A phenylalanine on a strand of the target, a cell wall hydrolase, sat in the middle of this site, with an aspartate beside it and a leucine-bearing helix nearby. The starting design was a 68-residue minibinder that laid its strands and a loop across that surface. All structures and binding outcomes here were computed, and none was measured.

Target sequence: MVNEDIEVLTKTIYGEADGETLLGKKAVASVIMNRYKRRTWFSGKTIAETCKFCVKGSKYHQFSCWNPFDKAYKRIMRASDEDLKECRDIAEKYINGTYKDVVCGCCHYHHVGINPKWARGIKPDFYIGHHLFYSKVK

Starting binder: QTYKAKLRRELRELGLSERRVDRIVREVAAKAGGREDVEVAVRHNSKHPPVVFQVGDETYTLPIDLNQ

Structure prediction before any mutation:
């Protein structure tokens, strides 16, 4: 349902990129949309399912803000409509096509403060805000 | 200074001449219309790296030809 896609994408942008600039939030939204459009092993049939995706047999979501033990999960669950207003506008514009991909097809990112195994030996495509974005993860 | 310094640094990392760096910075500044609340990013690790920049609600891309 289109409303569910808007609501879940809104909350995902908020949980993942709250405190980032507009371009930083757009970059995260772009990654989610790129995953959805590519229909890869880490995407779902809908935007909402892509945001909440878990690999079969795993209790860990691809976007950690959906893990109940994560601090971002609590922020999402406590957020008012006013708290979500900016992220809802962004989500609506990505879903209706007004906003375009700003990260050239990147499907991966991580916070600058962590060093995930999958990023080893790969140069990021973009440095935006507090995130590094990658198109060449294998 | 902020977005211009970041933009120059990233363009130099691509190996562009100072003349080309200056031209690109002027082009971005012109689109920004004198605003300083601009965010820029240069794509690295690509054959055809764009400059991506945000001014207000609008995102712009400016392609860079590395073969010039």

Each variant was built on the current lead, meaning the best design up to that point. Swapped residues always belong to the binder, and the residues they touch belong to the target.

## Variant 1: Asn45Gln and Gln54Lys

Asn45, in the binder's loop, hydrogen-bonded to the target's Lys123 backbone and Lys136. Gln54, on the second strand, lay against Leu22 and Leu23 and hydrogen-bonded to Lys26. In this variant, the predicted interaction with the target was greatly weakened. No reliable binding pose emerged. A lysine facing Lys26 may have been repelled, though the longer loop residue could also have contributed.

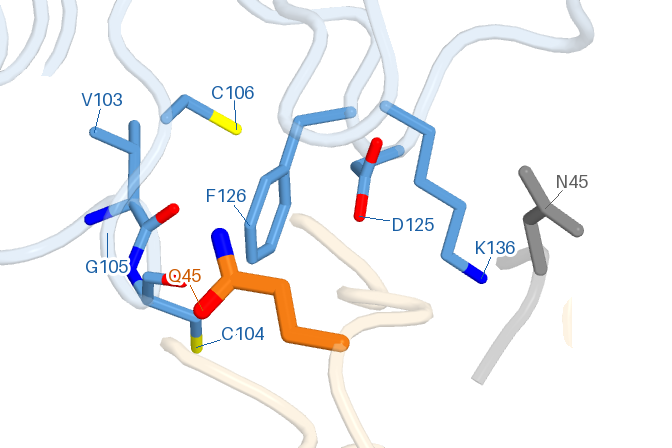
Asn45Gln overlaid on the earlier pose near target Asp125, Phe126 and Lys136, with the old side chain gray, the new one orange and target residues blue. The close-ups each come from a single predicted structure, whose polar contacts are dashed; the text follows the consensus of the predictions, so the two can differ.

## Variant 2: Arg43Val and His44Gln

Loop residue Arg43 formed a salt bridge with target Asp125, hydrogen-bonded to Ser135 and touched Cys104 and Phe126. His44 contacted Lys123 and Tyr127 and paired backbone to backbone with Asp125. With these swaps made, the current lead remained by far the better predicted binder. The variant could not be placed with confidence. Valine branches close to the backbone and may have suited this loop poorly.

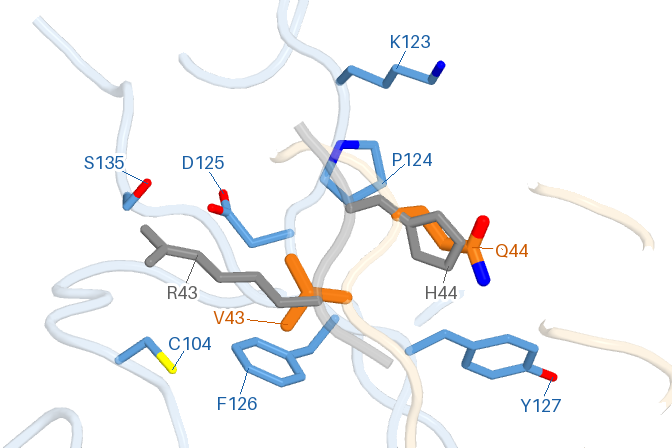
Arg43Val and His44Gln beside target Lys123, Asp125, Phe126 and Tyr127.

## Variant 3: Arg43His and Thr59Val

Arg43, the partner of target Asp125, changed along with third-strand Thr59, which hydrogen-bonded to Lys26 and touched Val102. The variant's computed affinity was far lower than the current lead's. Its pose was uncertain, but valine lacks threonine's hydroxyl and histidine is usually uncharged, so both polar contacts were plausibly lost.

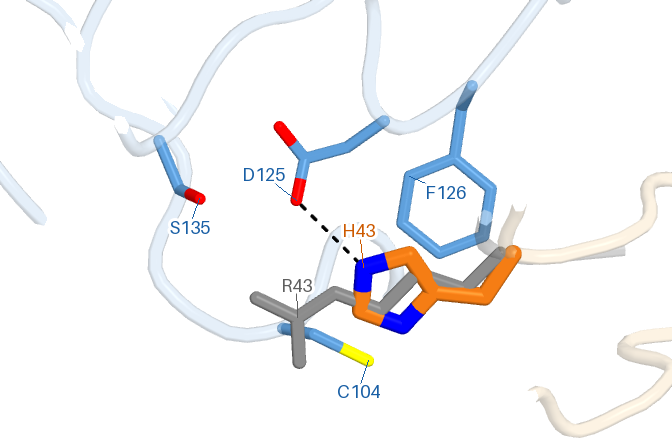
Arg43His with target Cys104, Asp125, Phe126 and Ser135.

## Variant 4: Ala41Glu and Val52Ile

Ala41, on the first strand, nestled against target Phe126 and Ile128, while Val52 met Phe126 from the second. These swaps were predicted to render the binder much less potent at binding. No convincing complex formed in the model. I suspect the cost came from pushing a charge into a hydrophobic patch, although isoleucine's extra bulk may also have mattered.

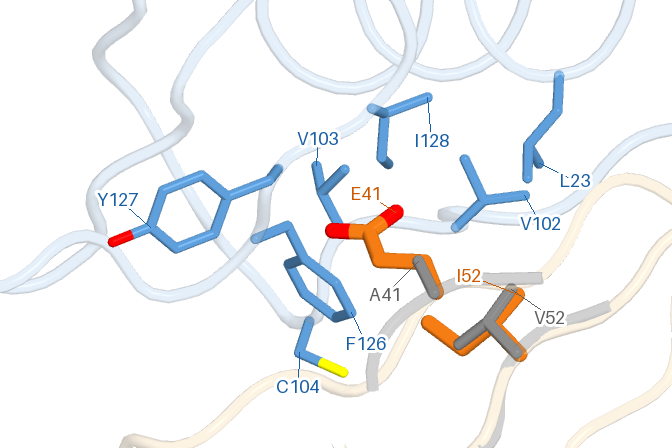
Ala41Glu and Val52Ile superimposed on the earlier pose, near target Leu23, Phe126 and Ile128.

## Variant 5: Glu39Gln and Asp57Leu

First-strand Glu39 rested on target Thr21 and Leu23 and hydrogen-bonded to the threonine. Loop residue Asp57 bonded to Lys26 through its backbone. Here, modelled binding was essentially unaffected, and the swaps were not kept. Gln39 retained the packing without the hydrogen bond, and Leu57 only grazed Leu22 and Tyr99. The bond from binder Arg43 to Ser135 also disappeared, suggesting that these hydrogen bonds were dispensable.

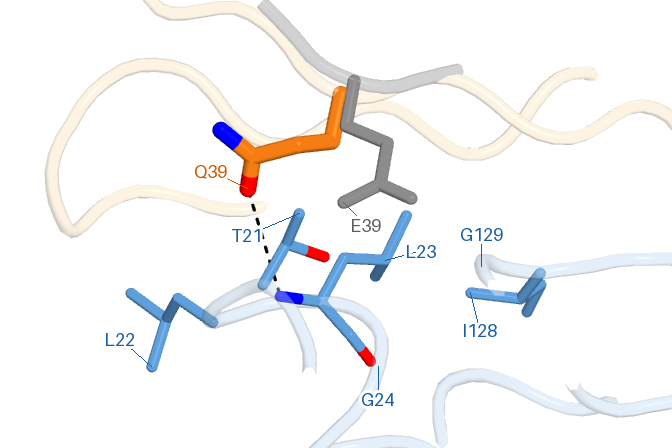
Glu39Gln beside target Thr21, Leu23 and Gly129.

## Variant 6: Glu39Trp and Val52Ile

Both swaps added bulk, one where Glu39 met target Thr21 and Leu23, the other where Val52 met Phe126. As I read the prediction, this was a large loss for binding. Trp39 kept the packing but not the hydrogen bond, and Ile52 additionally reached Val102. Meanwhile, binder Gln54 left Leu23 and binder Thr59 left Val102, so the larger side chains may have lifted neighboring parts of the sheet.

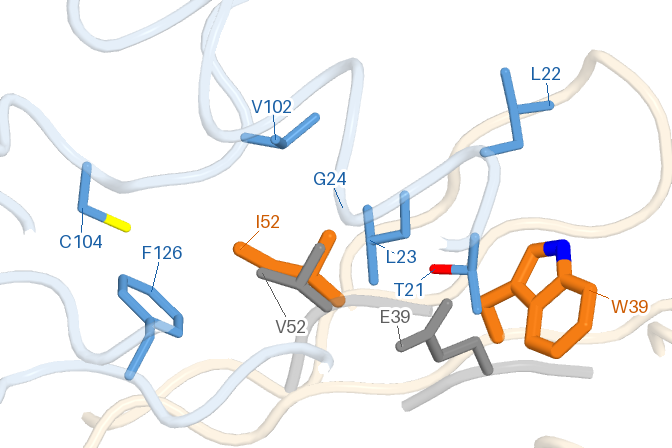
Glu39Trp and Val52Ile with target Thr21, Leu23, Val102 and Phe126.

## Variant 7: Arg43Glu and Asn45Leu

Arg43 had paired with target Asp125, and Asn45 had hydrogen-bonded to Lys123 and Lys136. In this variant, the modelled interaction was severely weakened, leaving no trustworthy pose. Glutamate could have repelled Asp125, and leucine's side chain could not replace asparagine's hydrogen bonding.

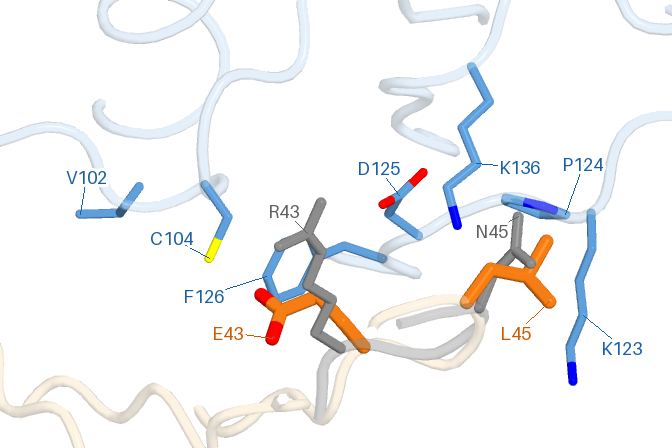
Arg43Glu and Asn45Leu laid onto the earlier pose, near target Lys123, Asp125 and Lys136.

## Variant 8: Glu39Tyr and Thr59Ile

Glu39 and Thr59 supplied hydrogen bonds to target Thr21 and Lys26, respectively. With both replaced, the current lead was expected to be the better binder by a wide margin. The variant's placement was unresolved. An oversized ring at 39, a missing hydroxyl at 59, or both could have been responsible.

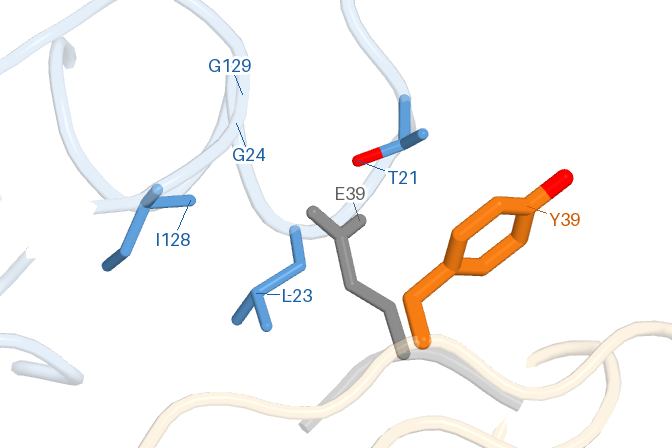
Glu39Tyr near target Thr21, Leu23 and Ile128.

## Variant 9: Val42Met and Val52Phe

First-strand Val42 only brushed target Asp125 and Phe126, whereas Val52 sat directly against the Phe126 ring. Predicted affinity came out far below the current lead's. Without a dependable pose, crowding around that ring was only my guess at the cause.

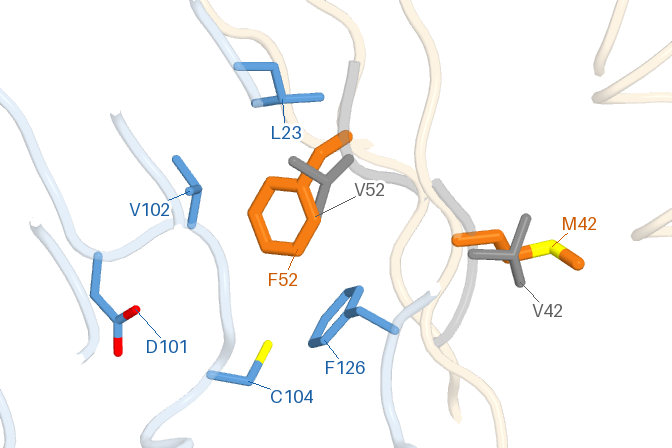
Val42Met and Val52Phe with target Leu23, Val102 and Phe126.

## Variant 10: Arg43Asn and His44Gln

Arg43 held the salt bridge to target Asp125 and the bond to Ser135, while His44 leaned on Lys123 and Tyr127. The swaps were predicted to make the binder more potent at binding, and this variant became the current lead.

Asn43 rested on Phe126. Gln44 kept the backbone pairing with Asp125 and added a bond from its own backbone to Lys123. Elsewhere, binder Lys6 settled against Tyr127 and binder Glu39 bonded to the Gly129 backbone. The salt bridge was evidently not essential. Variant 2 had also carried Gln44 and differed only in having valine at 43, so asparagine was clearly preferred there, perhaps because it accommodated the loop's shape.

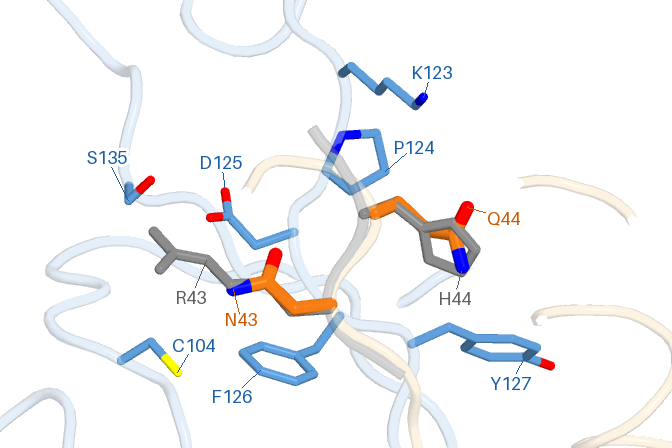
Arg43Asn and His44Gln beside target Lys123, Asp125, Phe126 and Tyr127.

## Variant 11: Asn43Phe and Asn45Asp

Asn43 touched target Phe126, and Asn45 now hydrogen-bonded to Asp125 and the Lys123 backbone. Here, computed binding was diminished. Phe43 spread over Cys104, Asp125 and Phe126, while Asp45 formed a salt bridge with Lys136 but sat close to Asp125. That repulsion, plus the loss of binder Gln44's bond to Lys123, may have outweighed the new contacts.

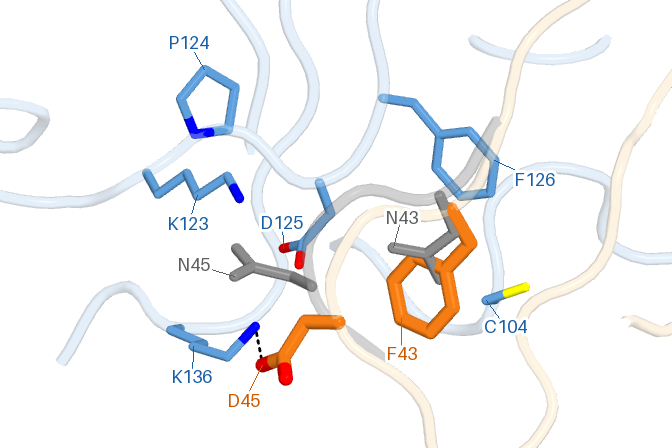
Asn43Phe and Asn45Asp with target Asp125, Phe126 and Lys136.

## Variant 12: Glu39Trp and Thr59Asp

In the current lead, Glu39 hydrogen-bonded to target Thr21 and Gly129, and Thr59 to Lys26. To my eye, this was a heavy predicted loss for binding. No credible pose was found. Aspartate might have paired with Lys26, but any such benefit failed to show. As in variants 6 and 8, an aromatic at 39 was a suspect, though never tested alone.

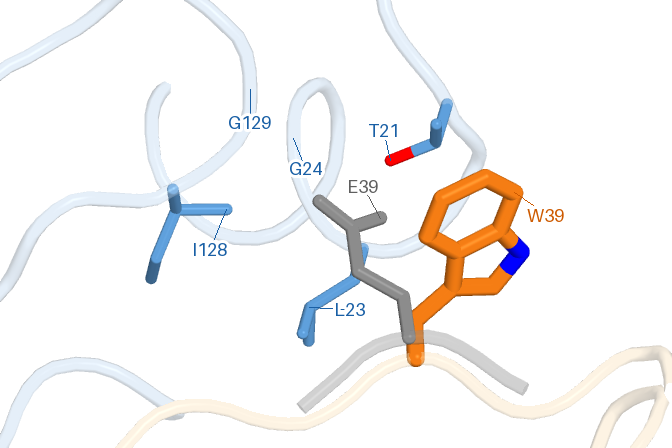
Glu39Trp near target Thr21, Leu23 and Gly129.

## Variant 13: Val42Ala and Asn45Glu

Val42 made only glancing contact with the target, while Asn45 lay among Lys123, Asp125 and Lys136. In this variant, the computed interaction was sharply weakened. Ala42 remained peripheral, and Glu45 gained a salt bridge to Lys123. However, binder Glu39, Gln44 and Gln54 lost their bonds to Thr21, Lys123 and Lys26, respectively, suggesting that the whole binder had shifted.

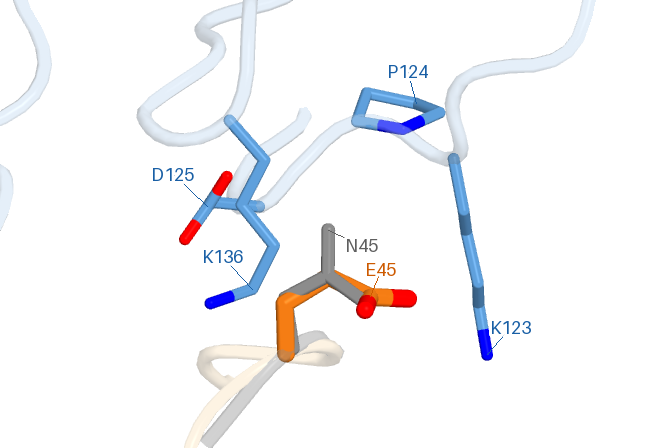
Asn45Glu with target Lys123, Asp125 and Lys136.

## Variant 14: Asn43Leu and Gln44Leu

Asn43 lay on target Phe126, and the Gln44 backbone bonded to Lys123 and Asp125. With leucines installed, the current lead stayed much the stronger predicted binder. Leu43 touched Cys104, Asp125 and Phe126, Leu44 kept only the Asp125 pairing, and binder Glu13 gained a salt bridge to Lys123. These contacts did not explain so large a drop.

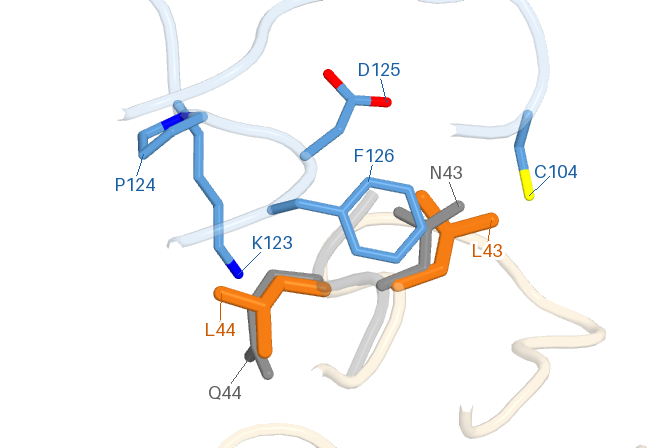
Asn43Leu and Gln44Leu beside target Cys104, Lys123, Asp125 and Phe126.

## Variant 15: Val42His and Asn43Tyr

Rings replaced Val42, which skimmed target Asp125 and Phe126, and Asn43, which contacted Phe126. Modelled affinity was much lower than the current lead's, and the binding geometry was left uncertain. Adjacent bulky residues may have hindered the backbone's approach to the target strand.

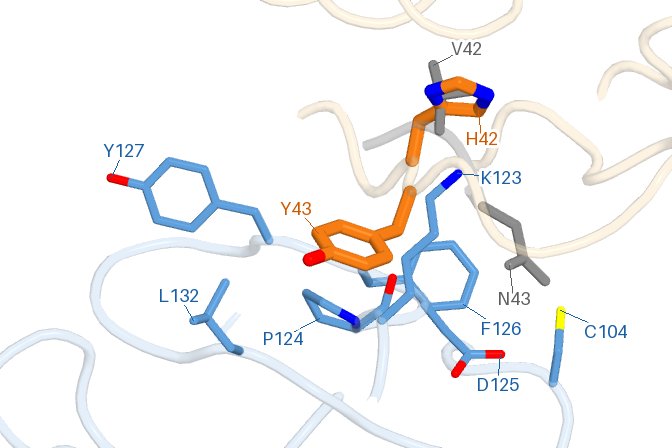
Val42His and Asn43Tyr overlaid on the earlier pose, near target Asp125, Phe126 and Tyr127.

## Variant 16: Lys6Tyr and Glu39Val

Lys6, on the binder's first helix, lay against target Tyr127 and hydrogen-bonded to its backbone. Glu39 engaged Thr21, Leu23 and Gly129. The swaps were expected to leave the binder less potent at binding. Tyr6 scarcely reached Tyr127, Val39 touched only Thr21, and binder Gln54 traded its Lys26 bond for bonds to the Leu22 and Leu23 backbones. Thinner contact at either swapped position could have accounted for the decline.

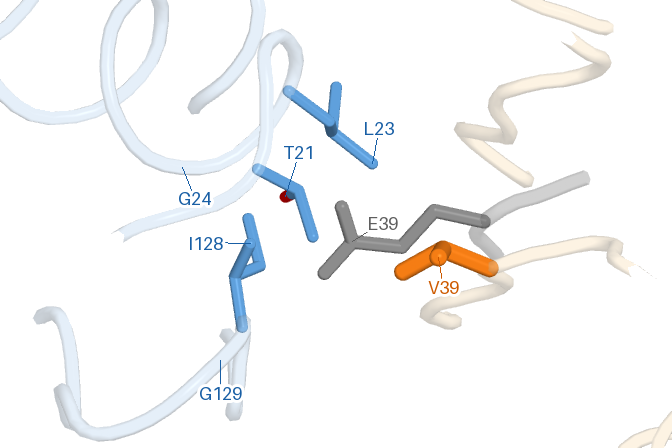
Glu39Val near target Thr21, Leu23 and Gly129.

## Variant 17: Glu39Gln and Pro50Leu

Glu39 hydrogen-bonded to target Thr21 and Gly129, while second-strand Pro50 touched only Cys104. Here, predicted binding was enhanced, and both swaps were carried into the current lead.

Leu50 spanned Cys104 and Phe126, and Gln39 stayed against Thr21 and Leu23 without the hydrogen bonds. The binder's loop also gave up its bonds to Lys123. Since Glu39Gln had been part of the roughly neutral variant 5, added hydrophobic cover on Phe126 seemed the likelier explanation, but neither swap was isolated.

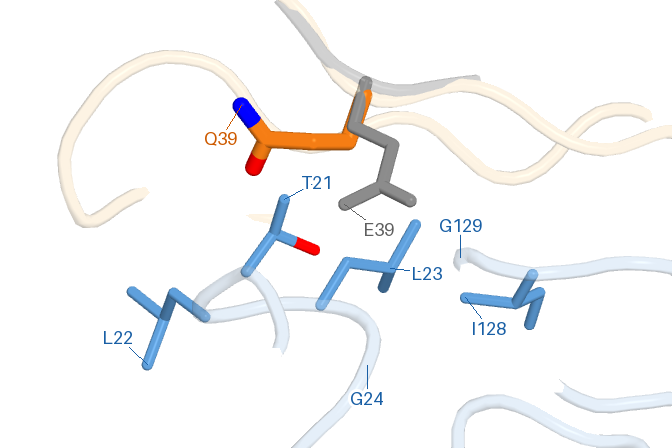
Glu39Gln with target Thr21, Leu23, Ile128 and Gly129.

## Variant 18: Asn45Gln and Leu50Ile

Asn45 now only grazed target Asp125, Ser135 and Lys136, while Leu50 covered Cys104 and Phe126. The way I saw it, this was a loss for modelled binding. Gln45 reached Lys123 and Asp125, and binder Gln54 gained a bond to Lys26, but Ile50 lost Phe126 and binder Gln44 left Lys123. Moving the branch point at 50 toward the backbone may have cost useful contact with the ring, though Gln45 could have shared the blame.

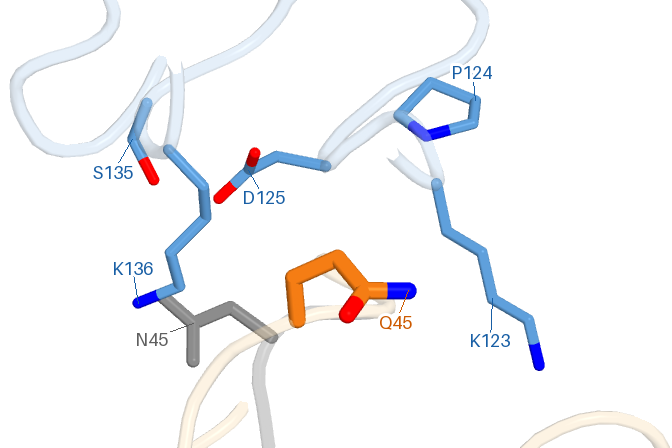
Asn45Gln beside target Lys123, Asp125 and Lys136.

## The overall best design

Variant 17 was the best, with far stronger predicted binding than the start and a confidently modelled interface. It carried Glu39Gln, Arg43Asn, His44Gln and Pro50Leu.

Final binder: QTYKAKLRRELRELGLSERRVDRIVREVAAKAGGREDVQVAVNQNSKHPLVVFQVGDETYTLPIDLNQ

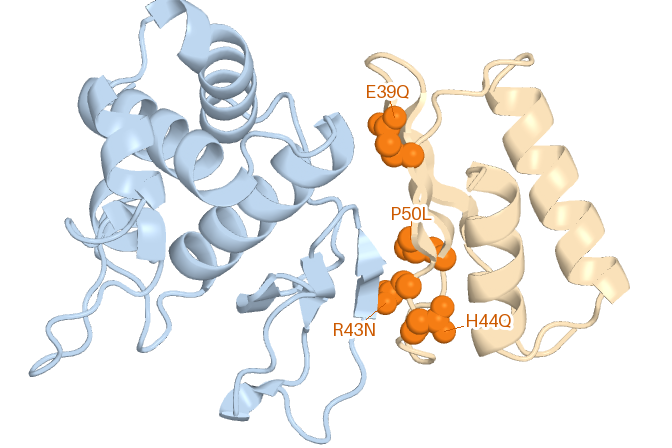
The whole final complex, with the target pale blue, the binder pale orange and side chains that differ from the start as orange spheres.

## What this target wants

The predictions favored close, modestly sized packing around target Phe126: leucine at binder position 50, which also covered Cys104, valine at 52, and a small alanine at 41 against Ile128. In the loop, they favored the neutral amides Asn43, Gln44 and Asn45, with Asn43 on Phe126 and the backbone at 44 paired to Asp125. Around this core, binder Gln39 and Gln54 covered target Thr21, Leu22 and Leu23, while binder Lys6 and Thr59 hydrogen-bonded to the Tyr127 backbone and Lys26.

Because swaps came in pairs, the cautions were less certain. The predictions disfavored variants with aromatics at 39, a charge at 41, larger residues at 52, hydrophobic or aromatic residues at 43, acids near target Asp125, or any tested replacement for Asn45 or Thr59. New salt bridges did not rescue the variants that gained them, so a snug fit around Phe126 looked the better priority.